The target is a tetratricopeptide repeat-containing protein from Pseudomonadota, built from packed helices. Its binding site poses a mixed problem. Much of it is greasy, lined with leucine, isoleucine, alanine and phenylalanine, and calls for side chains that fill space and shed water. Around that surface lie charged and polar groups, which lose their water when covered and need partners in return. A binder must satisfy both. Every structure here is a model, and whether a swap helps or hurts binding is a computed prediction that no experiment has checked.

Target sequence: MMTALRESPELGAEEVRSLVAIGFHGALNGKPQAALRLFEALAELRPEQPFPLIGQALALIGEGKPETAVQLLERSPPELAKHHDTISVFLGLALRLARREHQARSVLTAVAEGEGDEQARRLARQLLDQAS

Starting binder, a 93-residue minibinder: MSSKKSKSKKKLVKLAAKIIAVLGFDVDESEEEAEELLKEAKRLEKRAVKKSKKGEPLTELELEALYSIGQIFPDEGFDTEFIKKQLEKKRKK

The predicted pose of the binder on its target:
């Protein structure tokens, strides 16, 4: 009886995850402005989760604003420090799209050759291999 | 100009979707996945409308998020006018 009796809580973890997925869908399917607004709200609601920040960056890229995505990712808040490797993968992607290939390769190489999250390292290597 | 960026955008979308899938989000990998996501979106709107009609308050952040759902799924019958009016009431108070 410990969890179900509060019928008026703010969005729970399950709802936030669904909203993140909906936001990613919008960012990838021609609704980047709506996705950006959604992720901005989610970032305020869950400042320690990396997915709203990543979603904002993807939405900005979808609007044709990769340099704005770079600036956003470079200013990631300290609450996201443990997600640094994952955020850096998207920073490298944004830098590449902003035509800053040298910086993109530097960021991605640091992730790929680091000792952080294994999935982030693998993704960084994939991006480095797809440089053309 | 937009034609060349449209081709690069499609390549980006495929790459981003693969990266997002590694993060645990199956977004538009198949028509079935997109349909399930729409069902989740409709469930979230229905829950929010029910809460609001019961007099249970939605926060401004919740309303912003739900309004965005209707913009992301524009022809799927979401009641974005209702959510917009709730946002306007909250900002004026």
């Amino acid at each position: 009886m410990m969890t179900a009796l509060r019928e008026s809580p703010e969005l729970g973890a399950e709802e936030v995850r669904s909203l993140v997925a909906i936001g990613f869908h919008g960012a990838l399917n021609g609704k980047p402005q709506a996705a950006l607004r959604l992720f901005e709200a989610l970032a305020e609601l869950r400042p320690e989760q990396p997915f709203p920040l990543i979603g904002q960056a993807l939405a900005l890229i979808g609007e044709g604003k990769p340099e704005t995505a770079v600036q956003l990712l470079e200013r990631s808040p300290p609450e996201l420090a443990k997600h640094h490797d994952t955020i850096s993968v998207f920073l490298g992607l944004a830098l590449r799209l902003a035509r800053r290939e040298h910086q993109a390769r530097s960021v991605l190489t640091a992730v790929a050759e680091g000792e952080g999250d294994e999935q982030a390292r693998r993704l960084a290597r994939q991006l480095l291999d797809q440089a053309s | 100009m937009s034609s060349k960026k449209s081709k690069s955008k499609k390549k980006l979308v495929k790459l981003a979707a693969k990266i997002i899938a590694v993060l645990g989000f199956d977004v538009d990998e198949s028509e079935e996945e997109a349909e399930e996501l729409l069902k989740e979106a409709k469930r979230l709107e229905k829950r929010a409308v029910k809460k609001s009609k019961k007099g249970e308050p939605l926060t401004e952040l919740e309303l912003e998020a739900l309004y965005s759902i209707g913009q992301i799924f524009p022809d799927e019958g979401f009641d974005t006018e209702f959510i917009k009016k709730q946002l306007e009431k909250k900002r004026k108070k």

In the starting model, the binder's first helix lays Leu12, Leu15, Ile19, Ile20 and Leu23 on the target's greasy surface. The loop after it adds Gly24, Phe25, Val27 and Asp28. Helix 2 brings Leu37, Glu40, Leu44 and Arg47, and helix 3 brings Leu61, Ile69 and Ile72. This is the first best design so far.

## Variant 1: Glu40 and Ile69

This variant puts tyrosine in place of Glu40 and alanine in place of Ile69. It is predicted to bind far more weakly, so the starting design stands. Glu40 hydrogen-bonds to the target's Ser18, while Tyr40 only rests against it. Ile69 packs against the target's Leu19 and Ile22, and Ala69 hardly reaches them. Lost greasy contact probably contributes, though the two swaps are not separated.

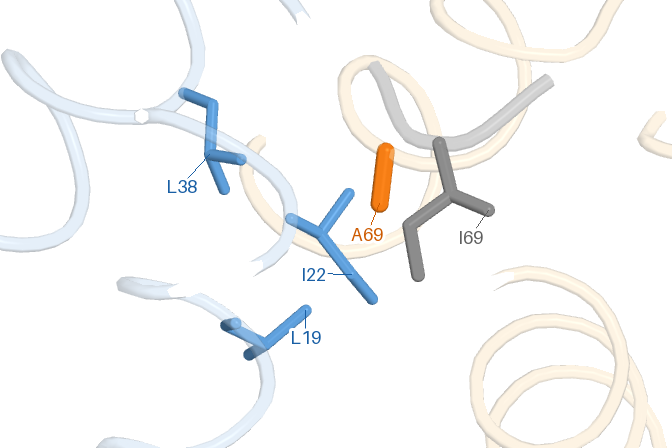
Alanine (orange) in place of the binder's Ile69 (gray), near the target's Leu19, Ile22 and Leu38 (blue). Only one of the repeated predictions is pictured each time, with dashes for its possible hydrogen bonds; a bond that most other predictions lack is treated as absent in the text.

## Variant 2: Ala16 and Ala17

Here leucine replaces both Ala16 and Ala17 on helix 1. Predicted affinity is higher, and both swaps carry forward. The alanines make only slight contact with the target's Leu28, whereas both leucines pack against it. Larger greasy side chains likely cover more of this surface, even though neighboring Leu15 loses its contact with the target's Leu127.

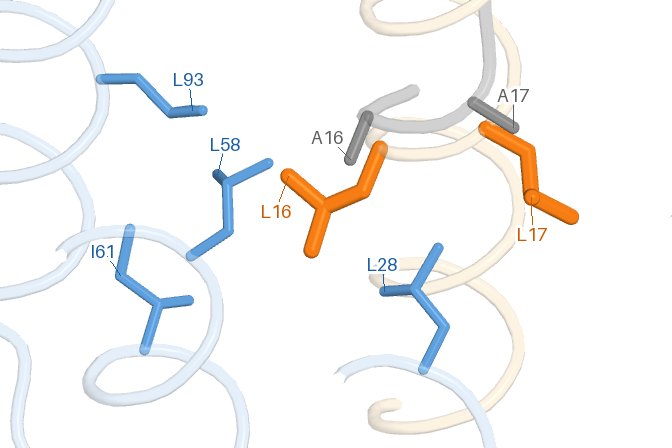
Leucine in place of the binder's Ala16 and Ala17, with the target's Leu28, Leu58, Ile61 and Leu93.

## Variant 3: Lys4 and Leu44

Phenylalanine takes the place of Lys4, and isoleucine that of Leu44. The modelled interface improves again, and this becomes the best design so far. Position 4 has no steady target contact before or after. Ile44 keeps Leu44's packing on the target's Glu15 and Leu19. Elsewhere, Leu15 regains the target's Leu127, and the side chain of Glu62 hydrogen-bonds to the backbone of the target's Glu10. These gains may help, but neither swap can be given the credit.

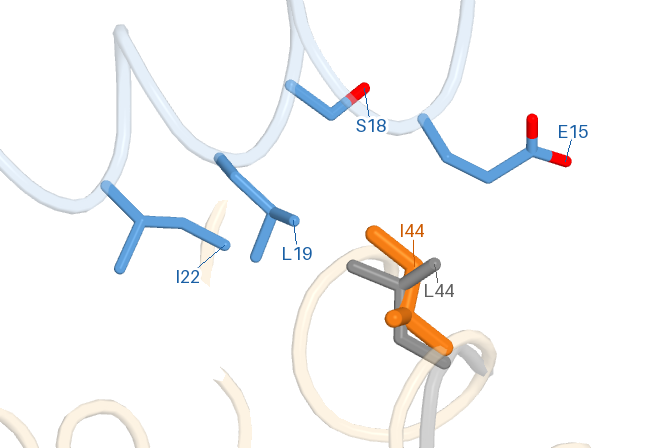
Isoleucine in place of the binder's Leu44, beside the target's Glu15, Ser18, Leu19 and Ile22.

## Variant 4: Lys5 and Gly24

Tyrosine replaces Lys5, and alanine replaces Gly24. The result is far inferior by the score, and the best design so far is unchanged. Residue 5 touches nothing steadily in either version. At 24, the binder's backbone hydrogen bond to the target's Arg17 disappears. The whole binder also shifts, costing Leu12, Leu15 and Leu16 their earlier contacts. The loop may have little room for even one added methyl group.

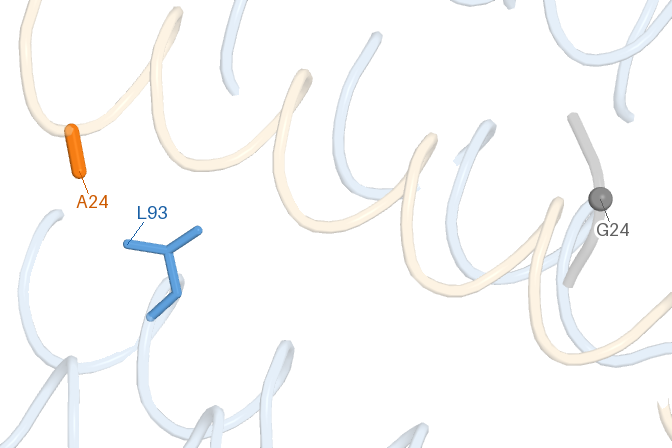
Alanine in place of the binder's Gly24, with the old binder laid onto the new pose and the target's Leu93 drawn.

## Variant 5: Ile19 and Leu58

Leucine replaces Ile19, and isoleucine replaces Leu58. Predicted affinity is about the same, so neither swap is kept. Leu19 holds the contacts Ile19 had, with the target's Phe90 and Leu123. Residue 58 starts with only a glancing touch on the target's Pro9 and ends with none. Both swaps preserve greasy character and size, which fits the flat outcome.

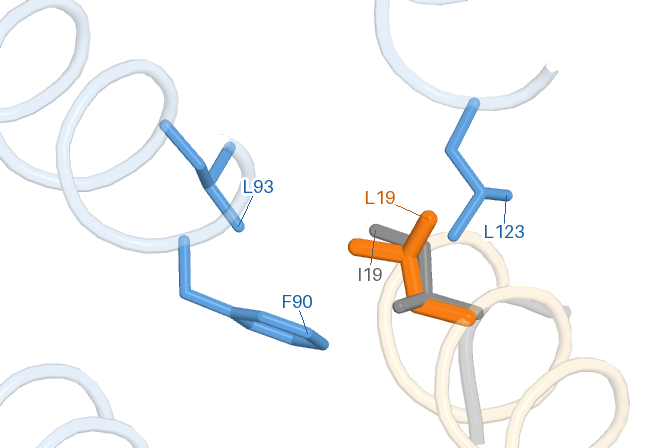
Leucine in place of the binder's Ile19, near the target's Phe90, Leu93 and Leu123.

## Variant 6: Leu23 and Phe25

Methionine stands in for Leu23 and serine for Phe25. This variant is predicted to diminish binding severely, and it is set aside. Leu23 packs on the target's Phe51, Ile54 and Phe90; Met23 meets Ile61 instead. Phe25 covers the target's Arg17, Val20, Ala21, Phe24 and Phe51, and Ser25 holds none of them. The binder shifts as well. Small, polar serine cannot replace a large ring's coverage, a likely part of the loss.

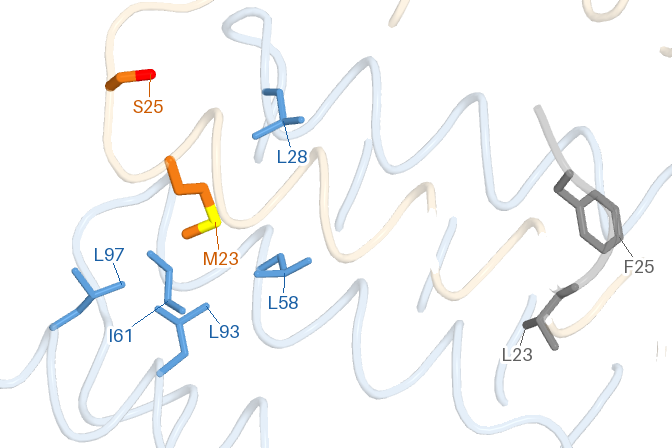
Methionine in place of the binder's Leu23 and serine in place of Phe25, with the old binder laid onto the new pose near the target's Leu28, Leu58, Ile61, Leu93 and Leu97.

## Variant 7: Gly24 and Arg43

Glutamate replaces Gly24, and lysine replaces Arg43. The modelled interface deteriorates, and the best design so far stays. The backbone hydrogen bond from residue 24 to the target's Arg17 is gone, as it was with alanine. Val22 loses its backbone bond to the target's Gln119, and Asp28 loses the target's His25. Arg43 had only a faint contact with the target's Glu15. A side chain at 24 again seems hard to accommodate.

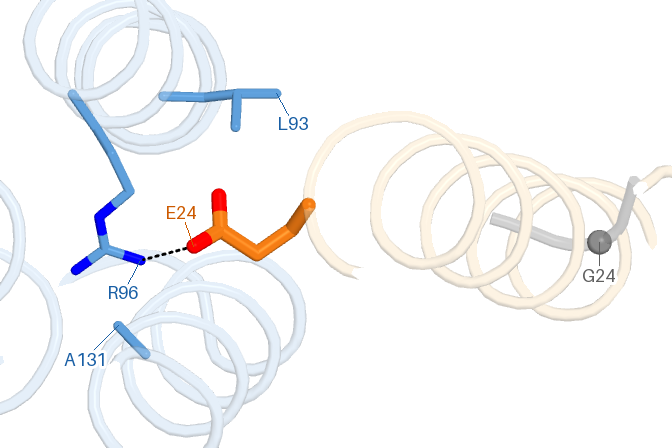
Glutamate in place of the binder's Gly24, with the old binder laid onto the new pose near the target's Leu93, Arg96 and Ala131.

## Variant 8: Leu23 and Leu61

With threonine in place of Leu23 and arginine in place of Leu61, the design is predicted to bind more weakly and is not adopted. Thr23 keeps the target's Ile54 but loses Phe51 and Phe90. Arg61 gains a salt bridge with the target's Glu44 while giving up Ala41. The new charge pair does not make up the difference, perhaps because the shorter, more polar Thr23 covers less greasy surface.

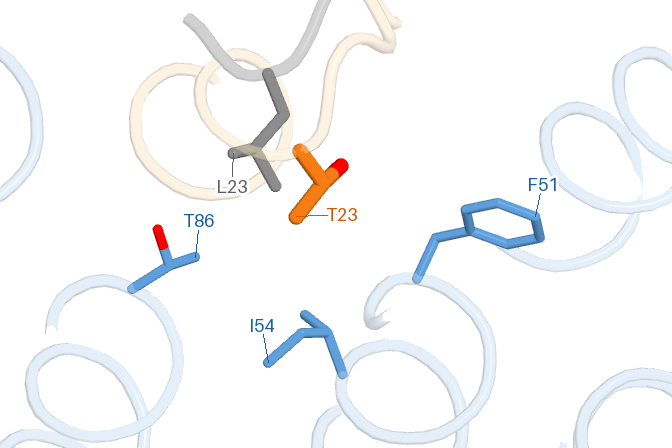
Threonine in place of the binder's Leu23, with the old binder laid onto the new pose near the target's Phe51, Ile54 and Thr86.

## Variant 9: Leu58 and Phe73

Phenylalanine goes in at Leu58, and isoleucine at Phe73. Predicted affinity is much lower, and neither swap is carried forward. Yet Phe58 gains packing on the target's Glu10, and Ile73 keeps the target's Ile22 and His25. Arg47 even gains a hydrogen bond to the backbone of the target's Glu10, while Pro74 loses Lys31. These contacts do not explain so large a drop.

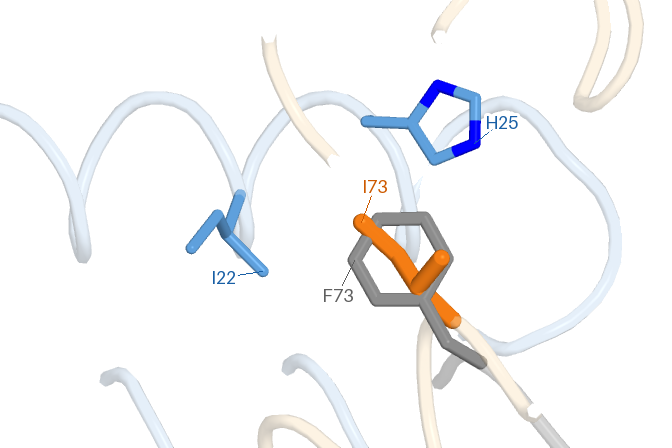
Isoleucine in place of the binder's Phe73, next to the target's Ile22 and His25.

## Variant 10: Leu15 and Phe73

Methionine replaces Leu15, and isoleucine again replaces Phe73. By the score this is inferior to the best design so far, which remains. Met15 trades firm packing on the target's Leu127 for light touches on Leu93 and Gln130. Ile73 keeps His25 but loses Ile22, and Asp28 drops its hydrogen bonds to the target's His25 and Asn29. Weaker greasy packing and lost polar partners both plausibly matter.

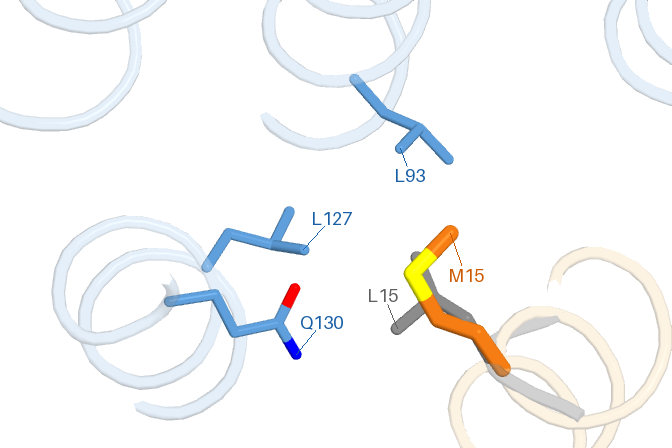
Methionine in place of the binder's Leu15, near the target's Leu93, Leu127 and Gln130.

## Variant 11: Leu61 and Ile69

Lysine replaces Leu61, and tyrosine replaces Ile69. The variant is predicted to bind far more weakly and is dropped. Leu61 had packed on the target's Ala41, Glu44 and Leu45, and Ile69 on Leu19. The model does not place either new side chain reliably, so its contacts cannot explain the result.

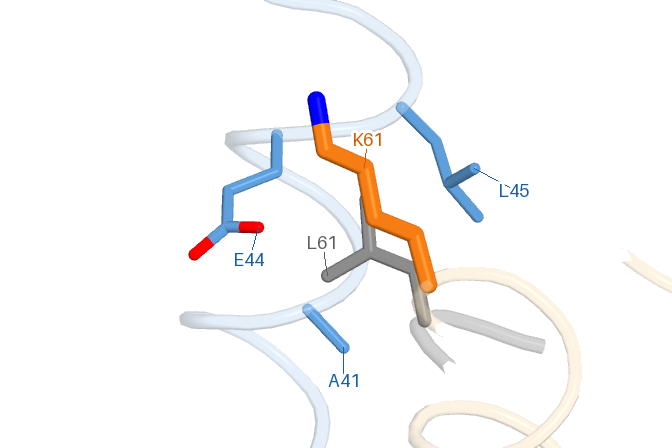
Lysine in place of the binder's Leu61, near the target's Ala41, Glu44 and Leu45.

## Variant 12: Phe25 and Lys51

Leucine takes over from Phe25, and valine from Lys51. Binding is predicted to diminish sharply, leaving the best design so far in place. Leu25 keeps the target's Val20 and Phe24 but loses Arg17, Ala21 and Phe51. Val51 moves from the target's Glu7 to Pro9, giving up a positive charge near a negative one. Leucine is greasy but lacks the ring, so it may cover too little here.

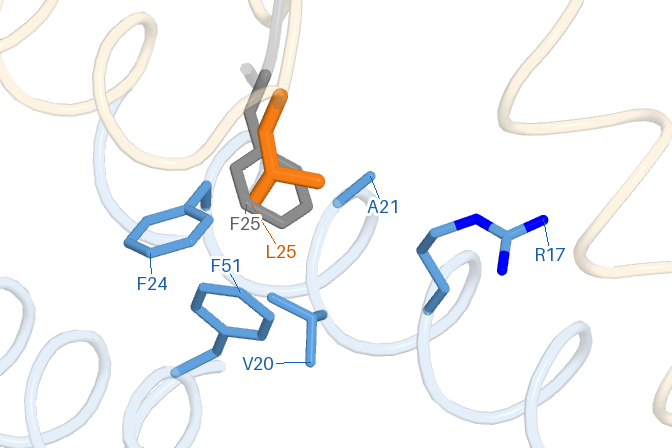
Leucine in place of the binder's Phe25, surrounded by the target's Arg17, Val20, Ala21, Phe24 and Phe51.

## Variant 13: Phe25 and Leu61

Tyrosine replaces Phe25, and glutamate replaces Leu61. The score barely separates this variant from the best design so far, which is retained. Tyr25 keeps all five of Phe25's target contacts, consistent with a need for an aromatic ring. Glu61 sits near the target's Glu44, a like charge, but Arg47 gains a salt bridge with the target's Glu10. Any costs and gains may offset each other.

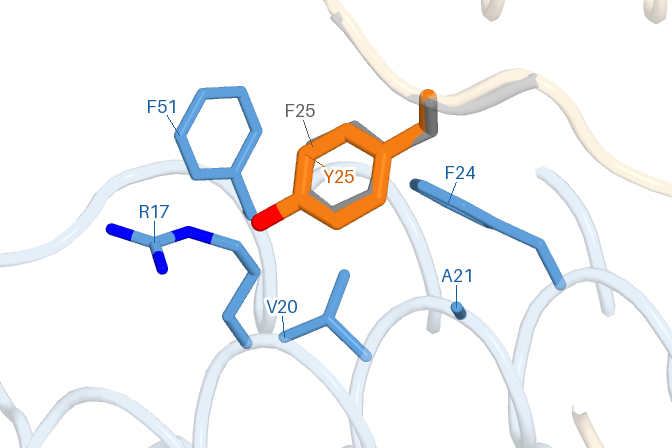
Tyrosine in place of the binder's Phe25, with the target's Arg17, Val20, Ala21, Phe24 and Phe51.

## Variant 14: Ile20 and Phe25

Valine replaces Ile20, and histidine replaces Phe25. Predicted affinity falls a long way, and both swaps are left behind. Val20, one carbon shorter, keeps the target's Phe24 but loses Leu58. His25 retains only Val20 and Phe51 of the target residues Phe25 covered, and Gly24's backbone bond to Arg17 goes too. Histidine is aromatic but smaller and more polar, which may suit this greasy patch poorly.

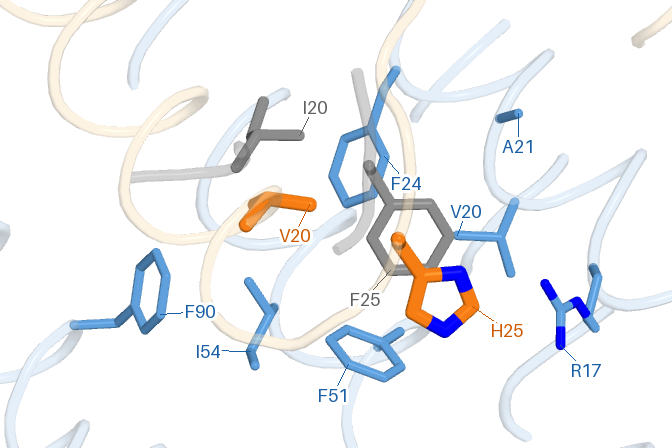
Histidine in place of the binder's Phe25 and valine in place of Ile20, near the target's Arg17, Val20, Ala21, Phe24, Phe51, Ile54 and Phe90.

## Variant 15: Arg43 and Ile44

Lysine replaces Arg43, and tyrosine replaces Ile44. The modelled interface is worse, so Ile44 stays. Tyr44 still packs on the target's Leu19 but no longer on Glu15. Nearby, Ala41 loses the target's Ile22, and Glu62 loses its contacts with Glu10 and Leu11. The bulkier ring may disturb its surroundings, though Lys43 changes alongside it.

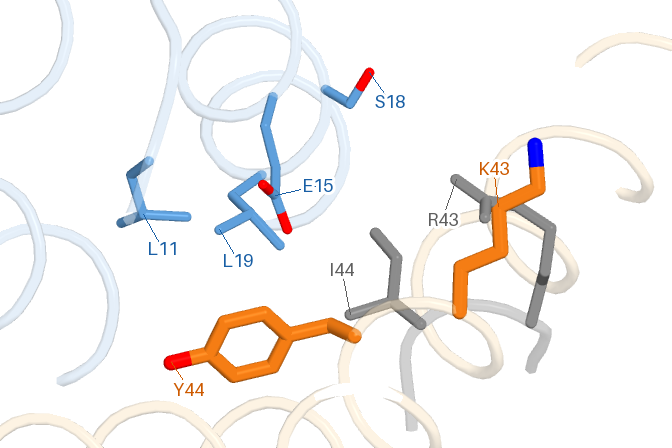
Tyrosine in place of the binder's Ile44 and lysine in place of Arg43, near the target's Leu11, Glu15, Ser18 and Leu19.

## Variant 16: Asp28 and Lys51

Glutamate replaces Asp28, and tyrosine replaces Lys51. This variant is predicted to bind more weakly and is not kept. Asp28 hydrogen-bonds to the target's His25 and Asn29, but Glu28 makes no steady contact. Tyr51 leaves the target's Glu7 for Pro9. Glutamate carries the same charge as aspartate, so its extra length is a plausible problem.

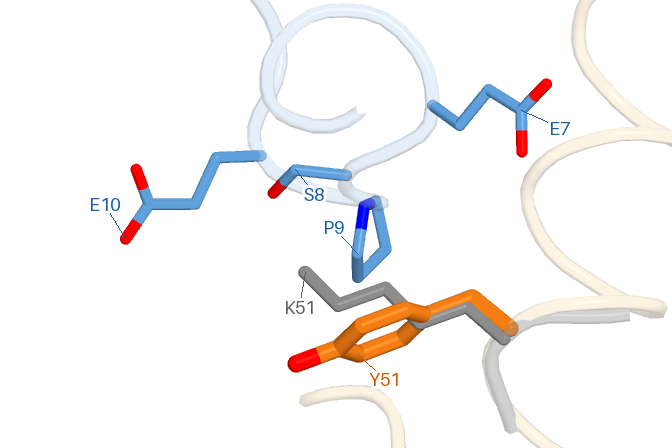
Tyrosine in place of the binder's Lys51, near the target's Glu7, Ser8, Pro9 and Glu10.

## The design that stands

The overall best is the design from Variant 3, carrying Phe4, Leu16, Leu17 and Ile44. It is predicted to bind more tightly than the starting design.

Final binder: MSSFKSKSKKKLVKLLLKIIAVLGFDVDESEEEAEELLKEAKRIEKRAVKKSKKGEPLTELELEALYSIGQIFPDEGFDTEFIKKQLEKKRKK

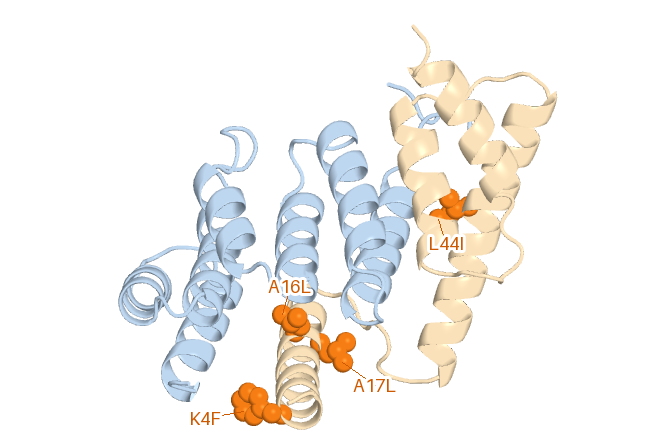
The whole final complex, with the target in pale blue, the binder in pale orange and the side chains that differ from the start as orange spheres.

## What this target wants from a binder

The predictions favor a greasy first helix. Leucines at 15, 16, 17 and 23 and isoleucine at 20 meet the hydrophobic surface, while position 19 appears to accept isoleucine or leucine. Position 25 favors a large aromatic side chain: phenylalanine and tyrosine keep the full set of contacts, while variants with serine, leucine or histidine all fare much worse, each alongside another swap.

Gly24 is best left alone, since both replacements lose its backbone bond to the target's Arg17. On helix 2, isoleucine at 44 is favored over tyrosine. Glu40, Asp28 and Lys51 offer polar or charged partners worth keeping, though none was tested alone. On helix 3, Ile69 looks preferable to something much smaller or bulkier. Position 61 is less clear: arginine and lysine appear in weaker variants, glutamate in one that holds level. Phe73 also seems worth keeping, although its contacts only partly show why.

The predictions advise against shrinking greasy contacts, adding side chains at Gly24, or counting on a new salt bridge to repay lost packing. Because every variant combines two swaps, these remain leads to test one at a time.